Student: How does a nanobody grip a mostly helical surface where small hydrophobic side chains lie among polar and charged ones? The target is a thiamine-binding protein domain-containing protein from Pseudomonadota.

Target sequence: MSADLHLHELHMAHPSFSRSRRLRPAFLSLSLLACGAAWAQQAPSAVASPAPSRHMIAEIQVIPRPAGTSNDRYKHVDAAIAVIQGSGLKYEVHGLGTVIEGPPEKIWPLLQAVHQATLEAGAERNLSMIKVSSGAEPGGPRVDDLVRKFRK

Starting nanobody: EVQLVESGGGVVQPGGSLRLSCAASGFTFVAYRLYWYRQAAGIERELIASILVAGKTKYVDSVKGRFTISRDNSENTMYLQMNSLRAEDTGLYYCAAEQITSDFSADPEDIDYWGQGTLVTVSS

Predicted structure:
Amino acid sequence: MSADLHLHELHMAHPSFSRSRRLRPAFLSLSLLACGAAWAQQAPSAVASPAPSRHMIAEIQVIPRPAGTSNDRYKHVDAAIAVIQGSGLKYEVHGLGTVIEGPPEKIWPLLQAVHQATLEAGAERNLSMIKVSSGAEPGGPRVDDLVRKFRK
Amino acid sequence: EVQLVESGGGVVQPGGSLRLSCAASGFTFVAYRLYWYRQAAGIERELIASILVAGKTKYVDSVKGRFTISRDNSENTMYLQMNSLRAEDTGLYYCAAEQITSDFSADPEDIDYWGQGTLVTVSS
């Protein structure tokens, strides 16, 4: 971790890729073969349902410096938590961090936004401690599955 | 699909007030910087107000003290309260959104999503 991380260096970082145009894939024309009508009468595949999303558990702790202002001691931490609260994902705030779970395509951008929110709120620097757990296939334990036996 | 839908535009006399709304869907609203731009006839689109993810606001000098940008993350909606309207405020008003993970830029070419605009006409 570099102690030299400054907002100016963040602003001088390479441009974001968020404005990339989706290249239109060249649609392979589903040109029907000149074969007879027999294959043209095949029913469309009934298995075109979207694949189930994979599940990811993440924990993030933000340590902004400063954590807030004299009028609002934890303003910058609260900004990070507000991003999580507005995400629509299941989460739980703890004393040293916040656990979040959901599909990876929502978790990864959320983690980045949570980190950045501290800096935009006014922190001079932020350290984020991130843990992630995911599997290659859909499924896997949910937070409740992991902790239920330890609750009253 | 991402949508930004402006509403609240209309015709108003000088000195009057309007409140614009921008309803958002299809993205994680709380993780976006939000902007109001306006375009008067014959002029390029100009930034007039911004509100960052944590709520910090900025305004161009011509609207300071008269316009107030706000966001309601629970309703996925941004607002622009316009008071003391003047003839030069006439134009098409656009909401715009930029991911917090992008480099901060108010350049129109760097905006991720645009609304279609709502017309404000200030005439006596």

Tutor: It must cover nonpolar surface without stranding polar groups. Every structure and binding verdict here is computed rather than measured. Numbering is sequential along each chain, not an antibody scheme.

Student: The start has no reliable pose, so its contacts are unknown. With CDR3 isoleucine 100 to phenylalanine, aspartate 103 to asparagine and glutamate 109 to glycine, is binding stronger or weaker?

Tutor: Weaker, by prediction. There is still no dependable pose to explain why, and the start is retained.

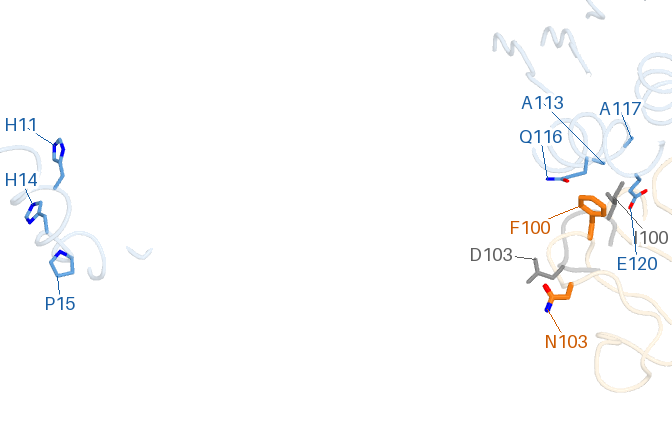
Isoleucine 100 to phenylalanine and aspartate 103 to asparagine (old side chains gray, new orange), with target residues including His14, Gln116 and Glu120 in blue. Only one of the repeated predictions is pictured each time, with dashes for its possible hydrogen bonds; the discussion ignores those that don't recur across predictions.

Student: Would you expect isoleucine 100 to valine, proline 108 to serine and glutamate 109 to aspartate to destabilise the complex?

Tutor: No, it is likely stabilised, making this the best design so far. A credible pose appears, with Val100 making a backbone hydrogen bond to target Gln112 and resting against target Gln116. Ser108 and Asp109 make no lasting contact, but no single mutation can take the credit.

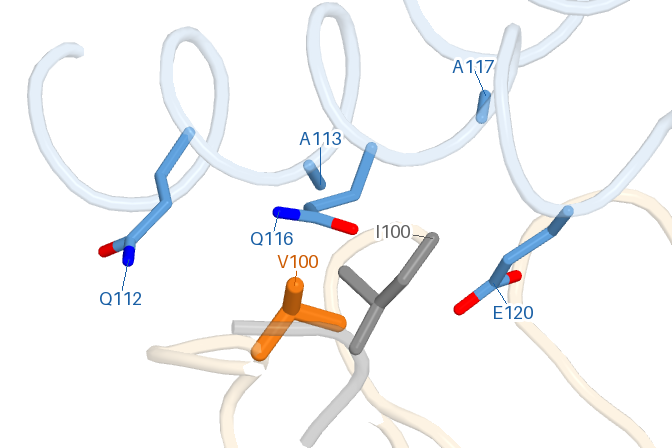
Isoleucine 100 to valine, with target Gln112, Ala113 and Gln116.

Student: In CDR2, Val53 touches target Val83 and Ala117, Ala54 touches Ala117, and both make backbone hydrogen bonds to target Glu120. CDR3's Ser102 grazes target Gln112 and Gln116. Are valine 53 to isoleucine, alanine 54 to glycine and serine 102 to asparagine together a gain or a loss?

Tutor: A predicted loss. The binder shifts: Ile53 trades target Val83 for Ala113, Gly54 only skims the surface, Asn102 sits free, and both hydrogen bonds disappear. CDR2's fit may be disturbed, though the mutations are not separated.

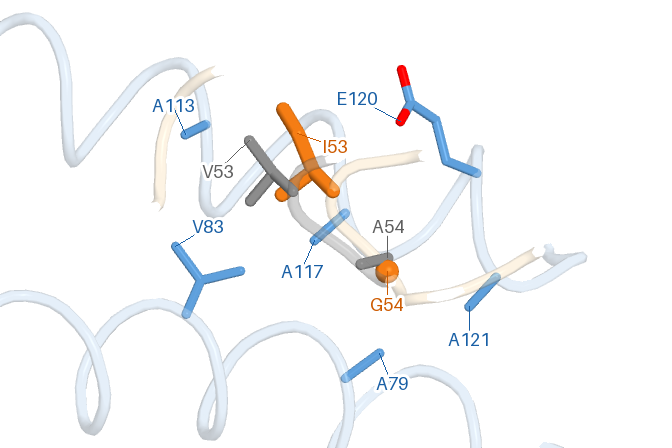
Valine 53 to isoleucine and alanine 54 to glycine, with target Val83, Ala117 and Glu120.

Student: The binder's Asp112, in CDR3, has no consistent target contact. What happens to binding with aspartate 112 to glutamine?

Tutor: It is predicted to stay put. The pose moves, but glutamine finds no partner either, suggesting this charge matters little. Aspartate stays.

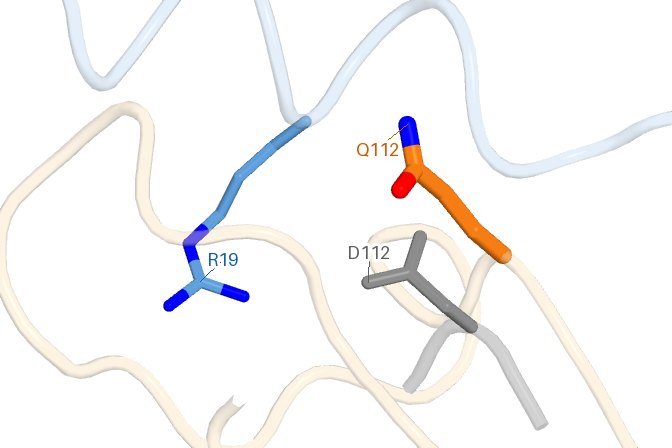
Aspartate 112 to glutamine, with target Arg19.

Student: CDR1's Ala31 meets target Pro109, while CDR2's Leu52 meets target Glu120, and Ala54 both Ala117 and Glu120. True or false: with alanine 31 to phenylalanine, leucine 52 to tyrosine and alanine 54 to arginine, the nanobody binds less well.

Tutor: True, far less well in the prediction, with no trustworthy pose. Three larger side chains may overcrowd the interface, but any one could be responsible.

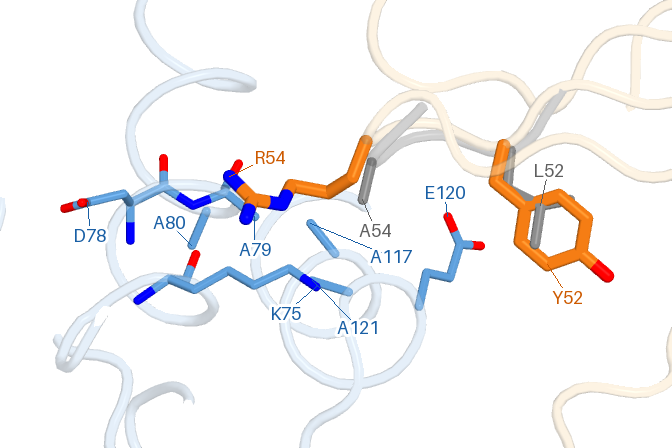
Alanine 54 to arginine and leucine 52 to tyrosine, overlaid on the earlier pose, with target Ala79, Ala117 and Glu120.

Student: CDR3's Asp109 has no regular target partner. Can you summarise the consequence of aspartate 109 to glutamate?

Tutor: Essentially unaltered predicted binding. Glutamate is also unengaged, which probably explains the tie, although Val100 adds contact with target Ala113. Aspartate is kept.

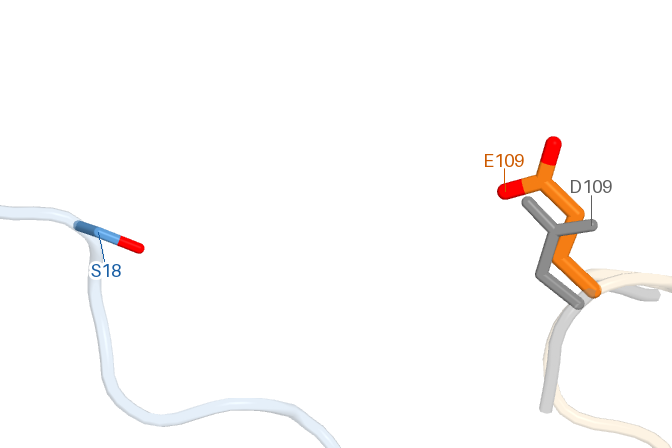
Aspartate 109 to glutamate, with target Ser18.

Student: Leu52 lies against target Glu120. Pick the word for binding with leucine 52 to glycine: stronger or weaker?

Tutor: Stronger, as modelled, so glycine is carried forward. It hardly reaches Glu120, but the binder resettles, its Lys56 meeting that glutamate while its Arg33 loses a salt bridge to it. Removing bulk may let CDR2 seat more comfortably.

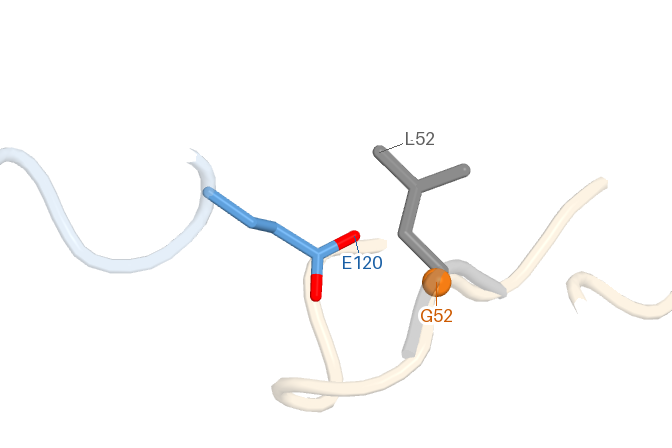
Leucine 52 to glycine, with target Glu120 and the old binder overlaid on the new pose.

Student: CDR1's Val30 covers target Val83, Gly86 and Ser87, Gly52 brushes target Glu120, and CDR3's Ser105 has no steady partner. Would valine 30 to methionine, glycine 52 to alanine and serine 105 to glycine destabilise the complex?

Tutor: Yes, it is predicted to be greatly destabilised, and no reliable pose remains. Crowding or extra loop flexibility could contribute, but neither is isolated.

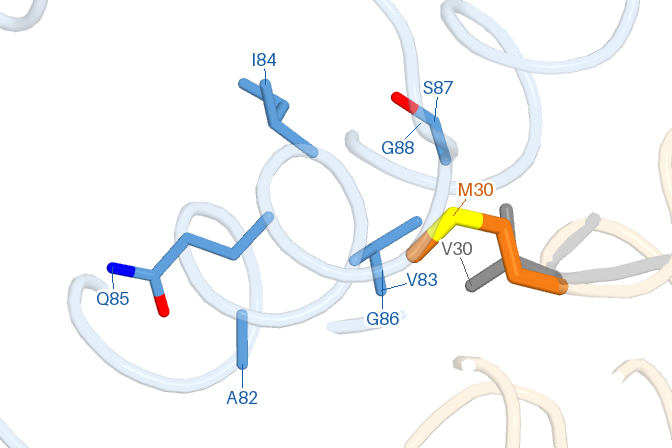
Valine 30 to methionine, overlaid on the earlier pose, with target Val83, Gly86 and Ser87.

Student: CDR3's Ile111 makes no lasting target contact. Is isoleucine 111 to aspartate a gain or a loss?

Tutor: Seemingly a loss in the model. Asp111 stays unengaged, yet the pose shifts: Arg33 regains target Glu120, Lys56 leaves it, and Tyr113 meets target Arg21. Perhaps a hydrophobic residue here supports the loop's shape.

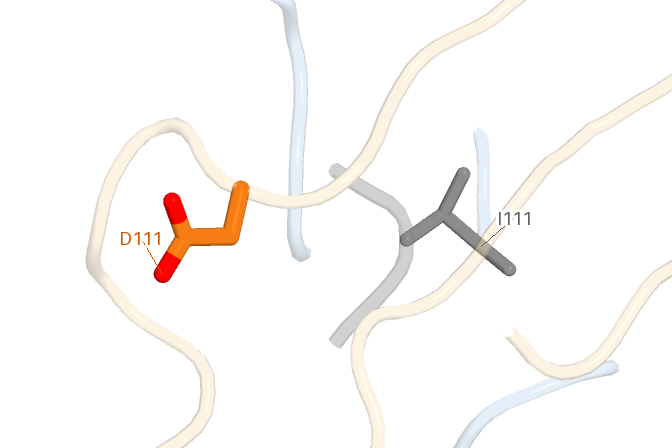
Isoleucine 111 to aspartate, with the old binder overlaid on the new pose and no target residue nearby.

Student: And what happens with isoleucine 111 to leucine?

Tutor: Computed binding stays about level, so isoleucine remains. The pose moves and leucine likewise lacks target contact, consistent with an internal role that either hydrophobic residue can fill.

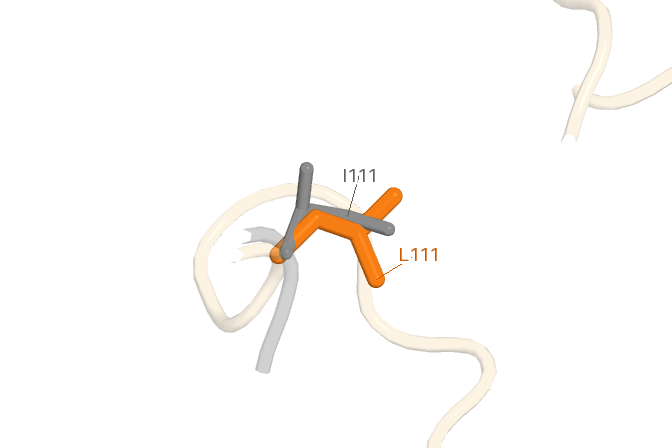
Isoleucine 111 to leucine, with the old binder overlaid on the new pose and no target residue nearby.

Student: CDR3's Asp107 also lacks a steady target partner. True or false: aspartate 107 to isoleucine binds less well than the best design so far.

Tutor: True, by prediction. Ile107 finds no partner, and in the shifted pose Arg33 bridges to target Glu120 while Lys56 loses its packing there. The contacts offer no direct explanation.

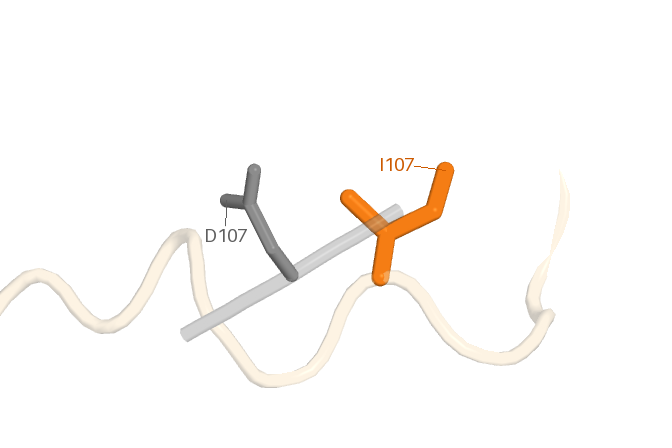
Aspartate 107 to isoleucine, with the old binder overlaid on the new pose and no target residue nearby.

Student: Val30 sits on target Val83, Gly86 and Ser87. How would you summarise valine 30 to glutamine?

Tutor: Sharply reduced predicted binding. Gln30 keeps Gly86 and Ser87 but loses Val83, and the binder shifts, again exchanging Lys56 packing for the Arg33 salt bridge. This patch probably prefers a compact nonpolar side chain to a longer polar one.

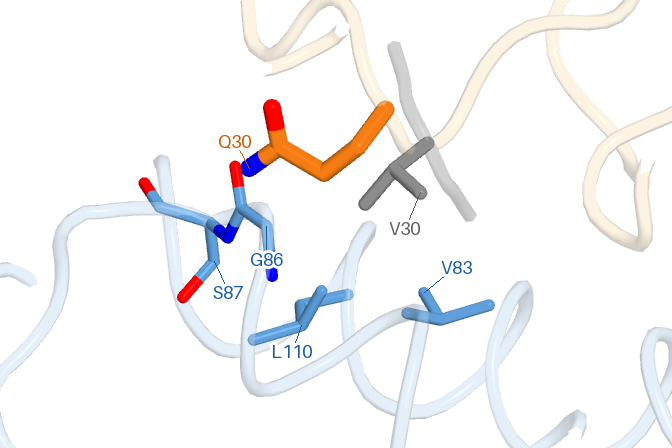
Valine 30 to glutamine, with target Val83, Gly86, Ser87 and Leu110.

Student: Val53 currently touches target Ala117 and makes a backbone hydrogen bond to Glu120. With valine 53 to histidine, is binding stronger or weaker?

Tutor: Much weaker, as computed. His53 hydrogen-bonds to the backbone of target Ala113 and Ala117 and touches both, plus Gln116 and Glu120. But the pose shifts, the backbone bond to Glu120 goes, and the Arg33 bridge returns. Despite its added contacts, the ring may push CDR2 out of place.

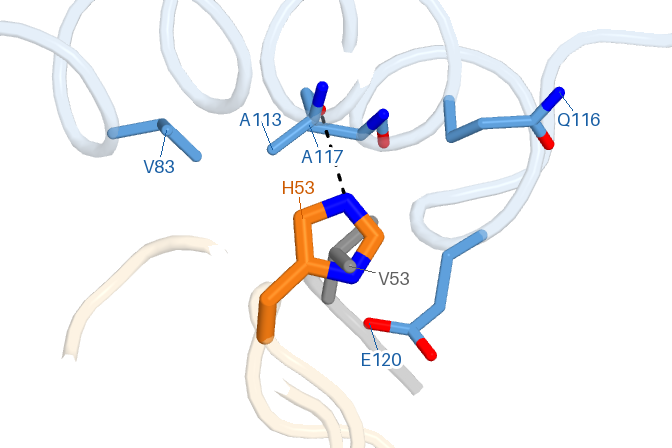
Valine 53 to histidine, with target Ala113, Gln116, Ala117 and Glu120.

Student: In the best design so far, CDR1's Arg33 has no persistent target contact. Would you expect arginine 33 to tyrosine to destabilise the complex?

Tutor: No, stabilisation is predicted, and tyrosine is carried forward. It only brushes target Gln116 and Glu120, but the pose adjusts: Val53 reaches target Val83, Gln99 meets target Pro109, and Lys56 gains a backbone hydrogen bond to target Glu120. The benefit seems indirect, through better seating of the loops.

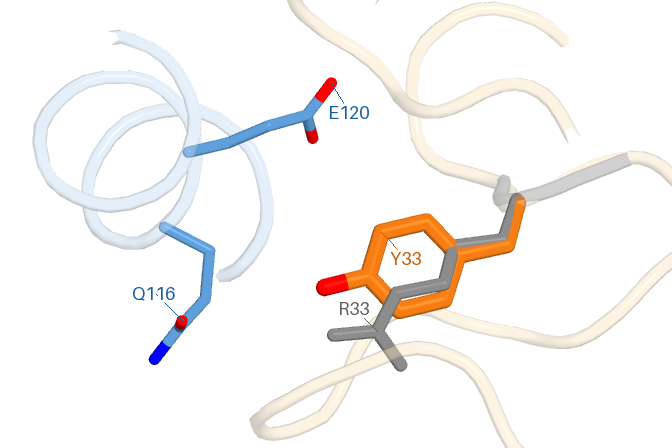
Arginine 33 to tyrosine, with target Gln116 and Glu120 and the old binder overlaid on the new pose.

Student: Gly52 still just grazes target Glu120. With Tyr33 present, is glycine 52 to leucine a gain or a loss?

Tutor: A modelled loss. Leucine presses against Glu120 and binder Asn73 meets target Gly86, but Val53 loses target Val83 and Gln99 loses target Pro109. Bulk here apparently costs packing elsewhere.

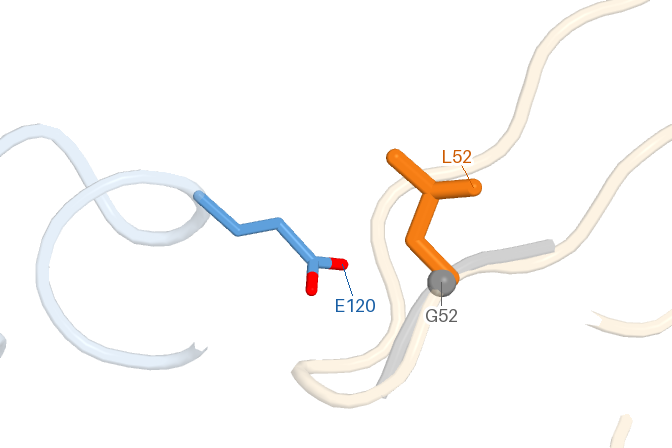
Glycine 52 to leucine, with target Glu120.

Student: CDR3's Gln99 rests on target Pro109. What happens to binding with glutamine 99 to aspartate?

Tutor: It is expected to fall steeply. Asp99 loses that contact, the pose shifts, and Val100 loses its backbone hydrogen bond to target Gln112. Aspartate is probably too short, and its charge costly to bury against proline.

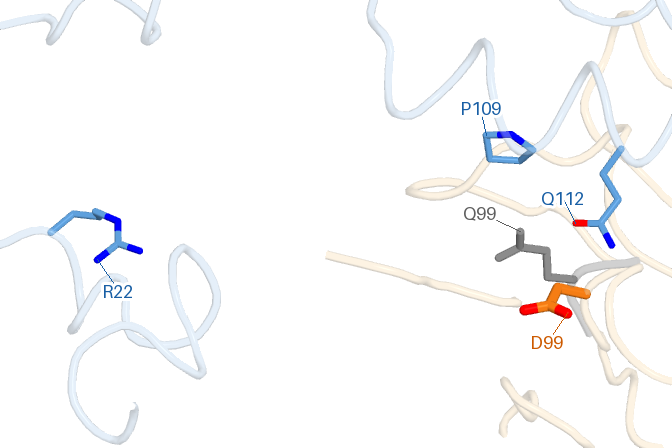
Glutamine 99 to aspartate, with target Arg22, Pro109 and Gln112.

Student: Which design comes out best overall?

Tutor: The one combining isoleucine 100 to valine, proline 108 to serine, glutamate 109 to aspartate, leucine 52 to glycine and arginine 33 to tyrosine. It has a confidently modelled interface and is predicted to bind far better than the start.

Final sequence: EVQLVESGGGVVQPGGSLRLSCAASGFTFVAYYLYWYRQAAGIERELIASIGVAGKTKYVDSVKGRFTISRDNSENTMYLQMNSLRAEDTGLYYCAAEQVTSDFSADSDDIDYWGQGTLVTVSS

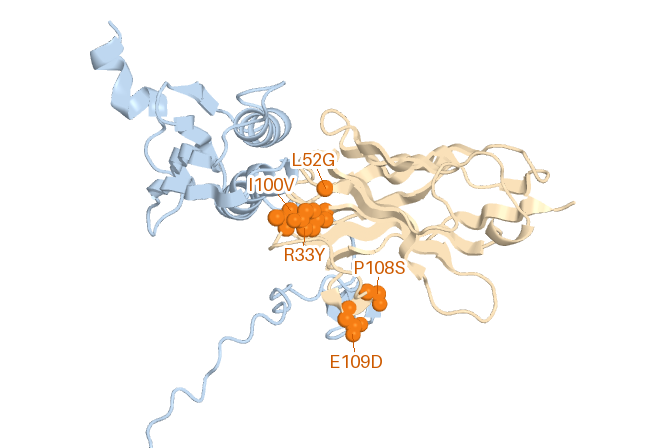
The whole final complex, with the target pale blue, the binder pale orange and side chains that differ from the start as orange spheres.

Student: So what does this target want from a binder?

Tutor: The predictions favor compact nonpolar side chains against its helices: Val30 on target Val83, Gly86 and Ser87, Ala31 on target Pro109, and Val53 and Ala54 on target Ala117. Neutral Gln99 also covers Pro109. Backbone hydrogen bonds engage the polar residues, from binder positions 53 to 56 to target Glu120, from Val100 to target Gln112, and from Thr101 to target Gln116.

Around these, the predictions favor glycine at binder position 52, tyrosine over arginine at 33, aspartate over isoleucine at 107, and a hydrophobic residue at 111. They argue against larger side chains at 30, 52 and 53, and against aspartate at 99. A salt bridge to target Glu120 seems a poor goal in itself, since every variant that restores it fares worse.